User: The target is UPF0235 protein HND58_16935 from Planctomycetota.

Target sequence: MTGGGVISPAEHGVTVRIKAVPGAKRDEIVGVLGDRLKVRVSAPPEGGKANKAICALLAKTLGVKPRDVEIVSGLTNPEKVARVRGIDEATASRYVLGARE

Starting antibody Fv: VH: EVQLVESGGGLVQPGGSLRLSCAASGYTFTSYGMNWVRQAPGKGLEWMGWIYTNSGTTIYADSVKGRFTFSLDTSKSTAYLQMNSLRAEDTAVYYCARDYRPTGLDYWGQGTLVTVSS VL: DIQMTQSPSSLSASVGDRVTITCKASQNINKRLAWYQQKPGKAPKALIYSADKLMSGVPYRFSGSGSGTDFTLTISSLQPEDFATYYCQQSKGSKLTFGQGTKVEIK

Structure prediction before any mutation:
């Protein structure tokens, strides 16, 4: 009974499955696409800049500090997994998987 | 046009059960969470809980946990509220309301009245 | 759980008055606060989200402010159609809570 696969419980927090779109006009969480959260960032992909922007955006959205968000899979791949400390699955789900627009 | 329509309210005796429906239309049902909120006659709004329509993940308010169960039929774009072991203090108008990111509940149904009385 | 306390419980005002309703959270909720208007016999209507952002179609005489624990809904020039009960609601964390409501009566 997994909750759709986008957000999963993890030690001291959650993991979030991401589809990243670097080089966009602005940073935004677009919504769920299959089993991933589609995320646009304006930062370019090279040099880890997009990953840093993704972590900052997630931290802001989830109400945690940037240091609590780490890309743990897909460092050079648009399909990524972030680990987010300091938030439970229910709260994270409400913050990122609810309404959009 | 987004619409939410609750149904299934009525008169029920204490200890009884009732299932409410919240039929949604005009948007992609599985992209938004659904909340249940009730309002006793002459009283304020009480949040009862939330279900994410994509995954079925639920959160219940303490006041209803254990007695009430949320469920879904995504093929009908419908959320359900199963109420068991009803008490007089459960008498209220019951609303469903859609999540609005980053906060708030943007669309509400018209409500359905549940009266729990001998 | 986070408690939300509204002030005042009720008020009476004349058309054209500036009306201010406050909402205090029992802990820091950042800007995760919404305001609703409810007229008798009707479902609530969302007015403000994220503490200070106006929902589409809501008249500009409504505004919200605040962050942290103290929040304000202001109606800059009260109109006859603004007779209603107003609720604040927090969405910090996994559970929501509403304030007890403020009834606004038009003289």
């Amino acid at each position: 009974m997994t909750g759709g696969g986008v957000i999963s419980p993890a030690e001291h927090g959650v993991t979030v499955r991401i589809k990243a779109v670097p080089g966009a006009k602005r940073d935004e969480i677009v919504g769920v696409l299959g089993d991933r959260l589609k995320v646009r960032v304006s930062a370019p992909p090279e040099g880890g800049k997009a990953n840093k922007a993704i972590c900052a955006l997630l931290a802001k959205t989830l109400g945690v500090k940037p240091r609590d968000v780490e890309i743990v899979s897909g460092l050079t791949n648009p399909e990524k997994v972030a680990r987010v400390r300091g938030i439970d699955e229910a709260t994270a789900s409400r913050y990122v998987l609810g309404a959009r627009e | 046009e987004v619409q939410l329509v609750e149904s299934g309210g009525g008169l029920v005796q204490p200890g009884g059960s009732l299932r409410l429906s919240c039929a949604a239309s005009g948007y992609t049902f599985t992209s938004y969470g659904m909340n249940w909120v009730r309002q006793a006659p002459g009283k304020g709004l009480e949040w009862m809980g939330w279900i994410y329509t994509n995954s079925g993940t639920t959160i219940y308010a303490d006041s209803v946990k254990g007695r009430f169960t949320f469920s879904l039929d995504t093929s009908k774009s419908t959320a359900y509220l199963q109420m068991n072991s009803l008490r007089a203090e459960d008498t209220a108008v019951y609303y469903c309301a859609r999540d609005y990111r980053p906060t708030g509940l943007d669309y509400w149904g018209q409500g359905t009245l549940v009266t729990v009385s001998s | 759980d986070i408690q939300m306390t509204q002030s005042p419980s009720s008020l009476s005002a004349s058309v054209g008055d500036r009306v201010t309703i406050t909402c205090k959270a029992s802990q820091n909720i950042n800007k995760r606060l919404a305001w609703y208007q409810q007229k008798p016999g009707k479902a609530p209507k969302a007015l403000i989200y994220s503490a200070d952002k106006l929902m589409s179609g809501v008249p500009y005489r409504f505004s919200g402010s605040g962050s942290g624990t103290d929040f304000t809904l202001t109606i800059s020039s009260l109109q006859p159609e603004d007779f209603a009960t107003y609720y604040c609601q927090q969405s910090k964390g996994s559970k929501l809570t509403f304030g007890q409501g403020t009834k606004v009566e038009i003289k």

Reply: Every structure and binding effect here is a computational prediction, with no experiment behind it.

User: Numbering runs sequentially along each chain, with H: for heavy, L: for light and no prefix for the target. The first mutant combines H:R101Y and L:R32I. H:R101 in CDR-H3 lies against A99 and hydrogen-bonds to its backbone, while L:R32 in CDR-L1 rests on Y95. What happens?

Reply: It ranks far worse than the start, and the model cannot place it reliably on the target. Losing long, flexible arginines from separate contact points may be too costly, though either change could be responsible.

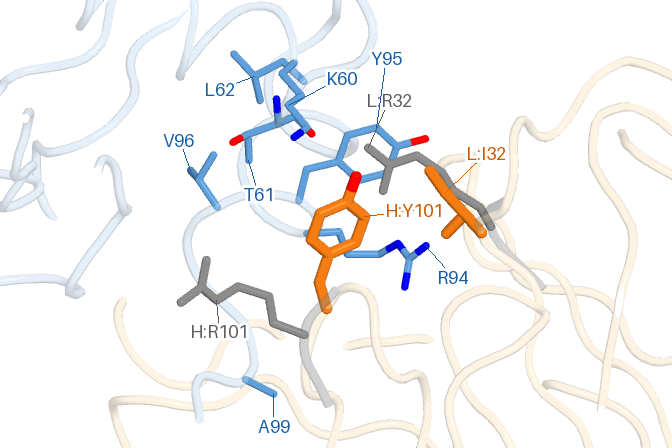
H:R101Y and L:R32I are laid onto the starting pose near R94, Y95, V96 and A99, with old side chains gray, new ones orange and target residues blue. Only one of the repeated predictions is pictured each time, with dashes for its possible hydrogen bonds; the description keeps to bonds found in a majority of the models.

User: What about H:R101Y with L:G93Q? That CDR-L3 glycine hydrogen-bonds through its backbone to R94 and Y95.

Reply: This mutant is far less likely to bind, by the model, and its position is uncertain. The tyrosine shared with the previous mutant is suspect, but glutamine could also crowd a close backbone approach.

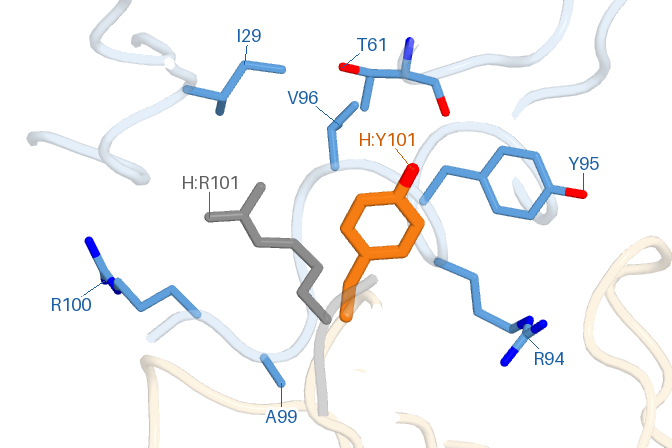
H:R101Y is laid onto the starting pose near R94, Y95, V96, A99 and R100.

User: Suppose L:G93L is paired with L:S94D. L:S94 touches A90 and T91, and its backbone hydrogen-bonds to T91.

Reply: The pair is predicted to diminish binding greatly, and no dependable pose emerges. Added bulk and charge may not fit where CDR-L3 runs against the target's helix. The start remains the running best.

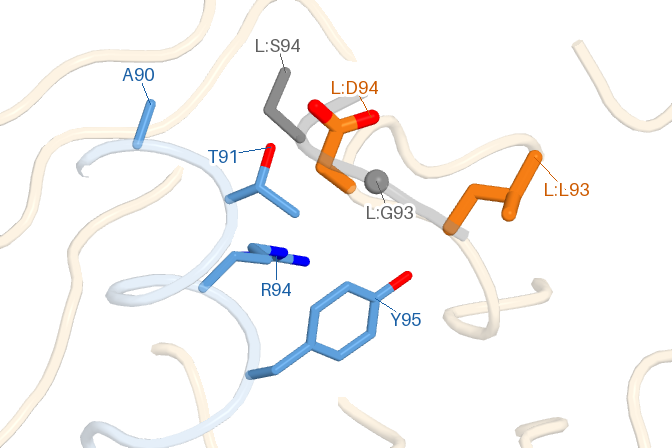
L:S94D and L:G93L are shown with A90, T91, R94 and Y95.

User: How do H:G33I and L:S91G fare? H:G33 in CDR-H1 has no steady contact, and the L:S91 backbone hydrogen-bonds to R94.

Reply: The mutant ranks better and becomes the running best. H:I33 meets R94, and L:G91 keeps the backbone bond. H:Y32 gains contact with G98 and H:R101 with V96, while H:W50 trades S93 for A90 and H:I59 leaves R94. Isoleucine plausibly fills space beside the arginine's hydrocarbon stem, although the credit belongs to the pair.

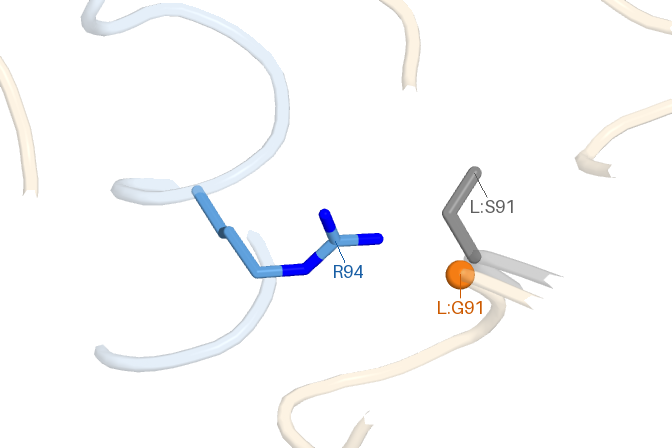
L:S91G is shown beside R94.

User: On that background, what do H:Y32I and L:G93T do? The tyrosine lies against G98, and the glycine still bonds to R94 and Y95.

Reply: The result is inferior by the score. H:I32 has no lasting contact, and L:T93 only grazes T91, R94 and Y95. H:R101 exchanges V96 for G98, and the L:K92 backbone picks up Y95, apparently too little to replace the tyrosine's contact and the glycine's bonds.

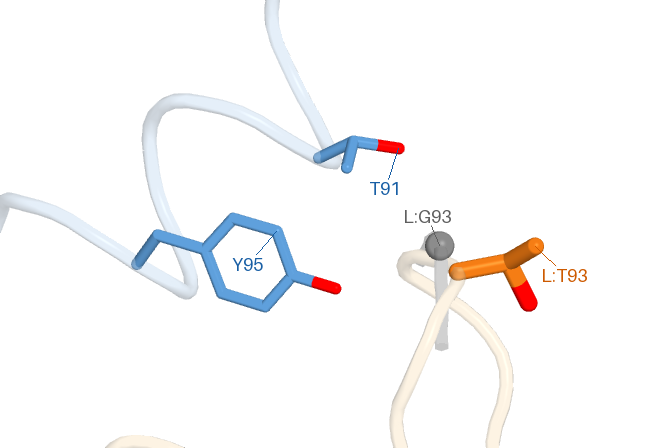
L:G93T is shown with T91 and Y95.

User: And L:G93S at that same glycine, together with H:Y52L? H:Y52 in CDR-H2 rests on L97.

Reply: This ranks worse than the running best. H:L52 contacts S93 instead of L97, L:S93 merely brushes R94, and L:K92 again bonds to Y95. Even serine gives up the glycine's bonds, suggesting that the loop needs glycine's small size or backbone freedom, though the missing aromatic ring may also matter.

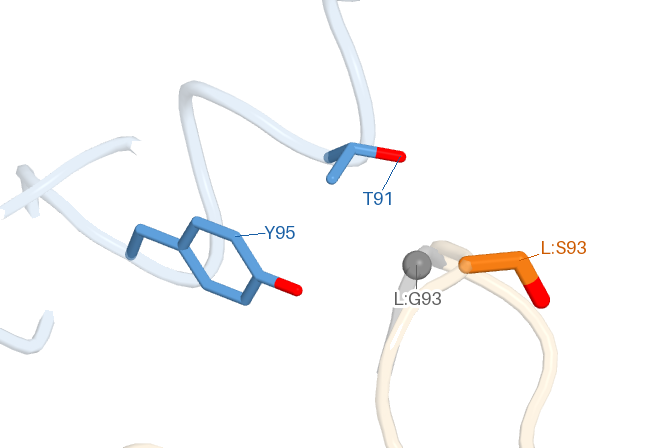
L:G93S is shown with T91 and Y95.

User: Next come H:N54F and H:T57L, both in CDR-H2. The asparagine just grazes G4, and the threonine has no steady contact.

Reply: Together they are predicted to boost binding, making this the running best. H:F54 lies on G4 and G5, H:L57 reaches E89, and H:I33 adds L97. The larger nonpolar side chains probably extend the covered surface onto the glycine-rich loop and along the helix.

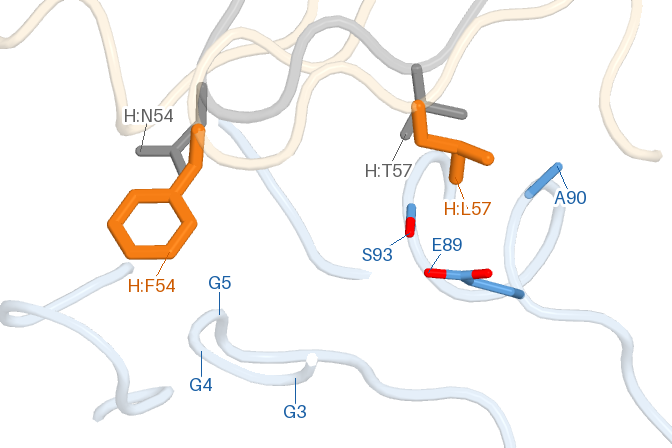
H:N54F and H:T57L are shown with G3, G4, G5, E89, A90 and S93.

User: What of H:R101M with L:G91S? The arginine now touches Y95, V96 and R100, and the L:G91 backbone bonds to R94.

Reply: The mutant is far inferior by the score. H:M101 settles on G98 with a hydrogen bond between backbones. L:S91 keeps its bond to R94, but L:G93 loses its own, and H:Y32 leaves G98. Restoring serine may disturb CDR-L3 while methionine rearranges the heavy chain's contacts.

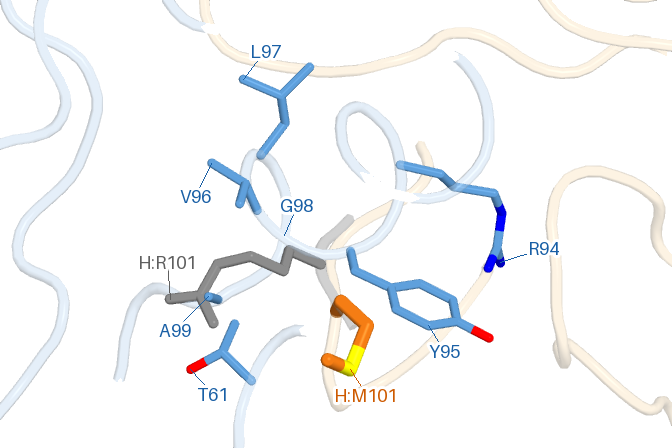
H:R101M is shown with R94, Y95, V96, L97, G98 and A99.

User: And if H:R101M comes with H:Y52N, replacing the ring that rests on L97?

Reply: It is less likely to bind than the running best, by the model. H:M101 touches R94, Y95 and G98, while H:N52 scarcely reaches S93 and L97. Asparagine likely covers the leucine poorly. The milder drop than in the previous mutant hints that L:G91S was costly there, though neither mutant isolates a change.

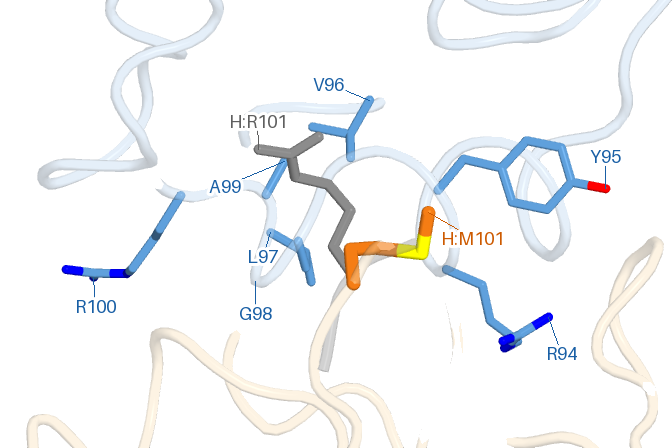
H:R101M is shown with R94, Y95, V96, L97, G98, A99 and R100.

User: How about H:L57A and L:G91V? The leucine sits against E89, and the glycine's backbone bonds to R94.

Reply: They are predicted to diminish binding sharply, leaving no trustworthy pose. Alanine may be too short to reach E89, and branched valine may crowd the approach to R94.

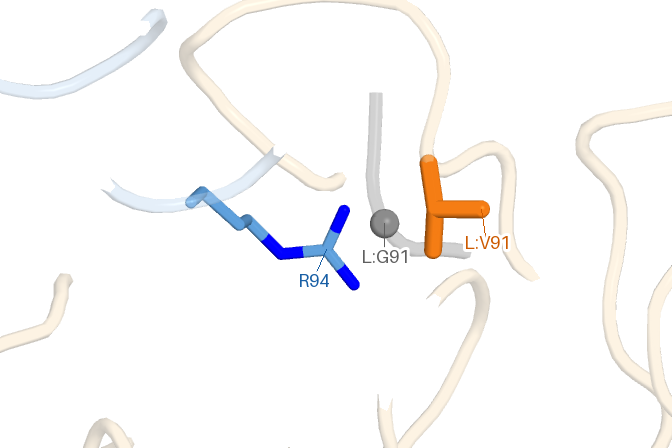
L:G91V is shown beside R94.

User: Another mutant has H:L57V, at the same E89 contact, and H:Y32E, where tyrosine now touches G98 and A99. How does it compare?

Reply: It ranks far worse. H:E32 forms a salt bridge with R100, but the pose shifts and H:V57 hardly touches E89. H:I33 loses S93, H:F54 loses G5 and H:R101 loses V96. A new charge pair apparently cannot offset poorer packing across the interface.

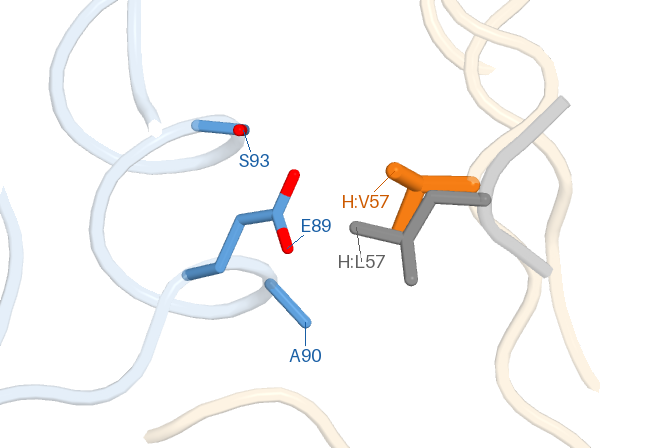
H:L57V is shown with E89, A90 and S93.

User: What happens with H:F54N and H:D106N? The phenylalanine covers G4 and G5, while the CDR-H3 aspartate has no steady contact.

Reply: This mutant is superior by the score and becomes the running best. The restored H:N54 now hydrogen-bonds to the backbones of V6 and G34, and H:N106 has no steady contact either. H:Y52 gains S93, while H:Y32 loses G98, H:R101 loses V96 and L:L96 loses R94. An amide suits exposed loop backbone, but this asparagine only grazed the target earlier, so its bonds may depend on H:L57 or an indirect effect of H:D106N.

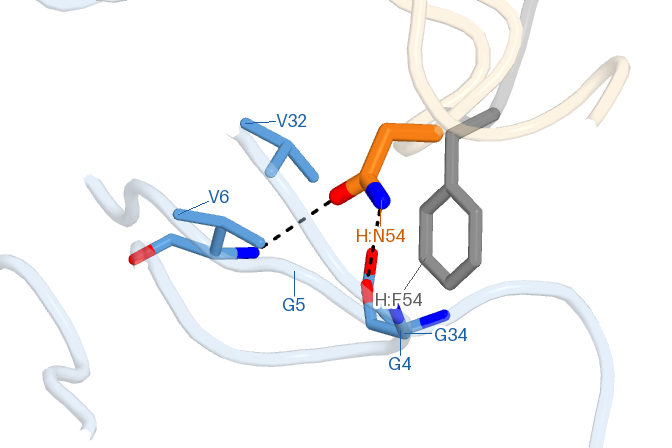
H:F54N is shown with G4, G5, V6, V32 and G34.

User: From there, what about H:Y52D and L:K95L? The tyrosine touches S93 and L97, and the CDR-L3 lysine makes no lasting contact.

Reply: By the model, it is less likely to bind. H:D52 hydrogen-bonds to S93 but gives up L97, and L:L95 makes no steady contact. L:L96 regains R94, while H:S31 loses both its packing and its hydrogen bond with V32. The ring may support neighboring contacts as well as its own.

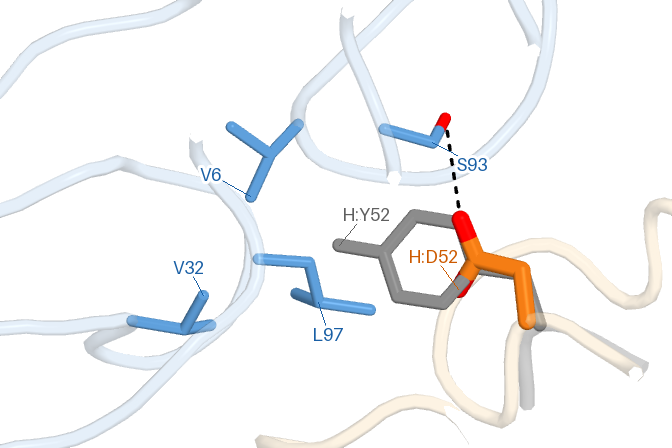
H:Y52D is shown with V6, V32, S93 and L97.

User: What do H:T30S and H:M34I do? Both are in CDR-H1, and neither old residue steadily touches the target.

Reply: The mutant ranks about level with the running best, which is kept. Neither new residue engages the target, consistent with conservative changes outside the contact surface.

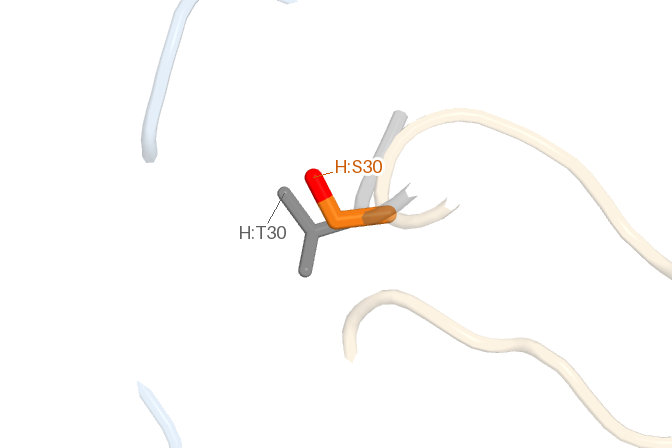
H:T30S is shown, with no target residue close enough to draw.

User: And H:Y52D, at the S93 and L97 contact, paired with H:G104E? That CDR-H3 glycine has no steady contact.

Reply: The combination is predicted to diminish binding. H:D52 bonds to S93 and this time touches L97, while H:E104 finds no steady partner. L:L96 regains R94, but H:S31 again stops packing against V32. Aspartate has now fallen short with different companion changes, suggesting that a small charged group substitutes poorly for the broad ring.

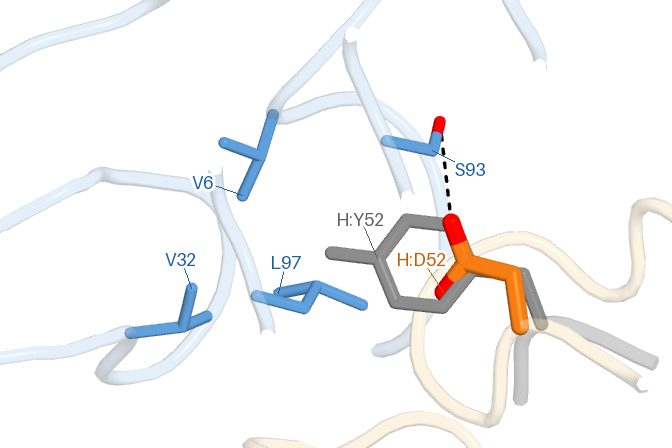
H:Y52D is shown with V6, V32, S93 and L97.

User: Which design is best overall?

Reply: It is the mutant produced by H:F54N and H:D106N, which ranks far better than the start and has a confidently predicted interface. Its net changes are H:G33I, H:T57L, H:D106N and L:S91G.

Final sequence: VH: EVQLVESGGGLVQPGGSLRLSCAASGYTFTSYIMNWVRQAPGKGLEWMGWIYTNSGLTIYADSVKGRFTFSLDTSKSTAYLQMNSLRAEDTAVYYCARDYRPTGLNYWGQGTLVTVSS VL: DIQMTQSPSSLSASVGDRVTITCKASQNINKRLAWYQQKPGKAPKALIYSADKLMSGVPYRFSGSGSGTDFTLTISSLQPEDFATYYCQQGKGSKLTFGQGTKVEIK

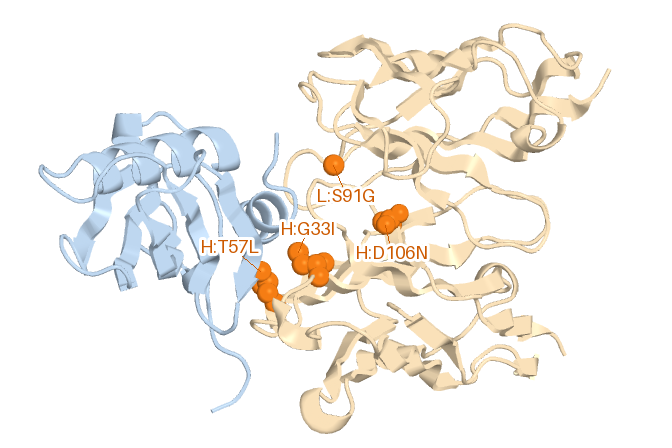
The whole final complex shows the target in pale blue, the binder in pale orange and side chains differing from the start as orange spheres.

User: What does this target want from a binder?

Reply: The predictions favor nonpolar and aromatic cover along the helical surface from E89 to L97. H:I33 contacts S93, R94 and L97, H:W50 meets A90 and R94, and H:Y52 covers S93 and L97. A side chain with leucine's reach at H:57 touches E89 and A90, with H:I59 also on A90.

On the light chain, they favor glycines at L:91 and L:93, whose backbones bond to R94 and, for L:G93, Y95. L:R32 rests on Y95 and L:S94 on A90. At the edge, small polar side chains suit exposed target backbone, with H:S31 bonding to V32 and H:N54 to V6 and G34.

The predictions argue against adding side chains at those glycines, shortening H:L57, or trading H:Y32 or H:Y52 for smaller residues, even for a new salt bridge or hydrogen bond. They also favor keeping H:R101, although its final contacts do not explain why. Because every mutant carries paired changes, these preferences for single positions remain inferences.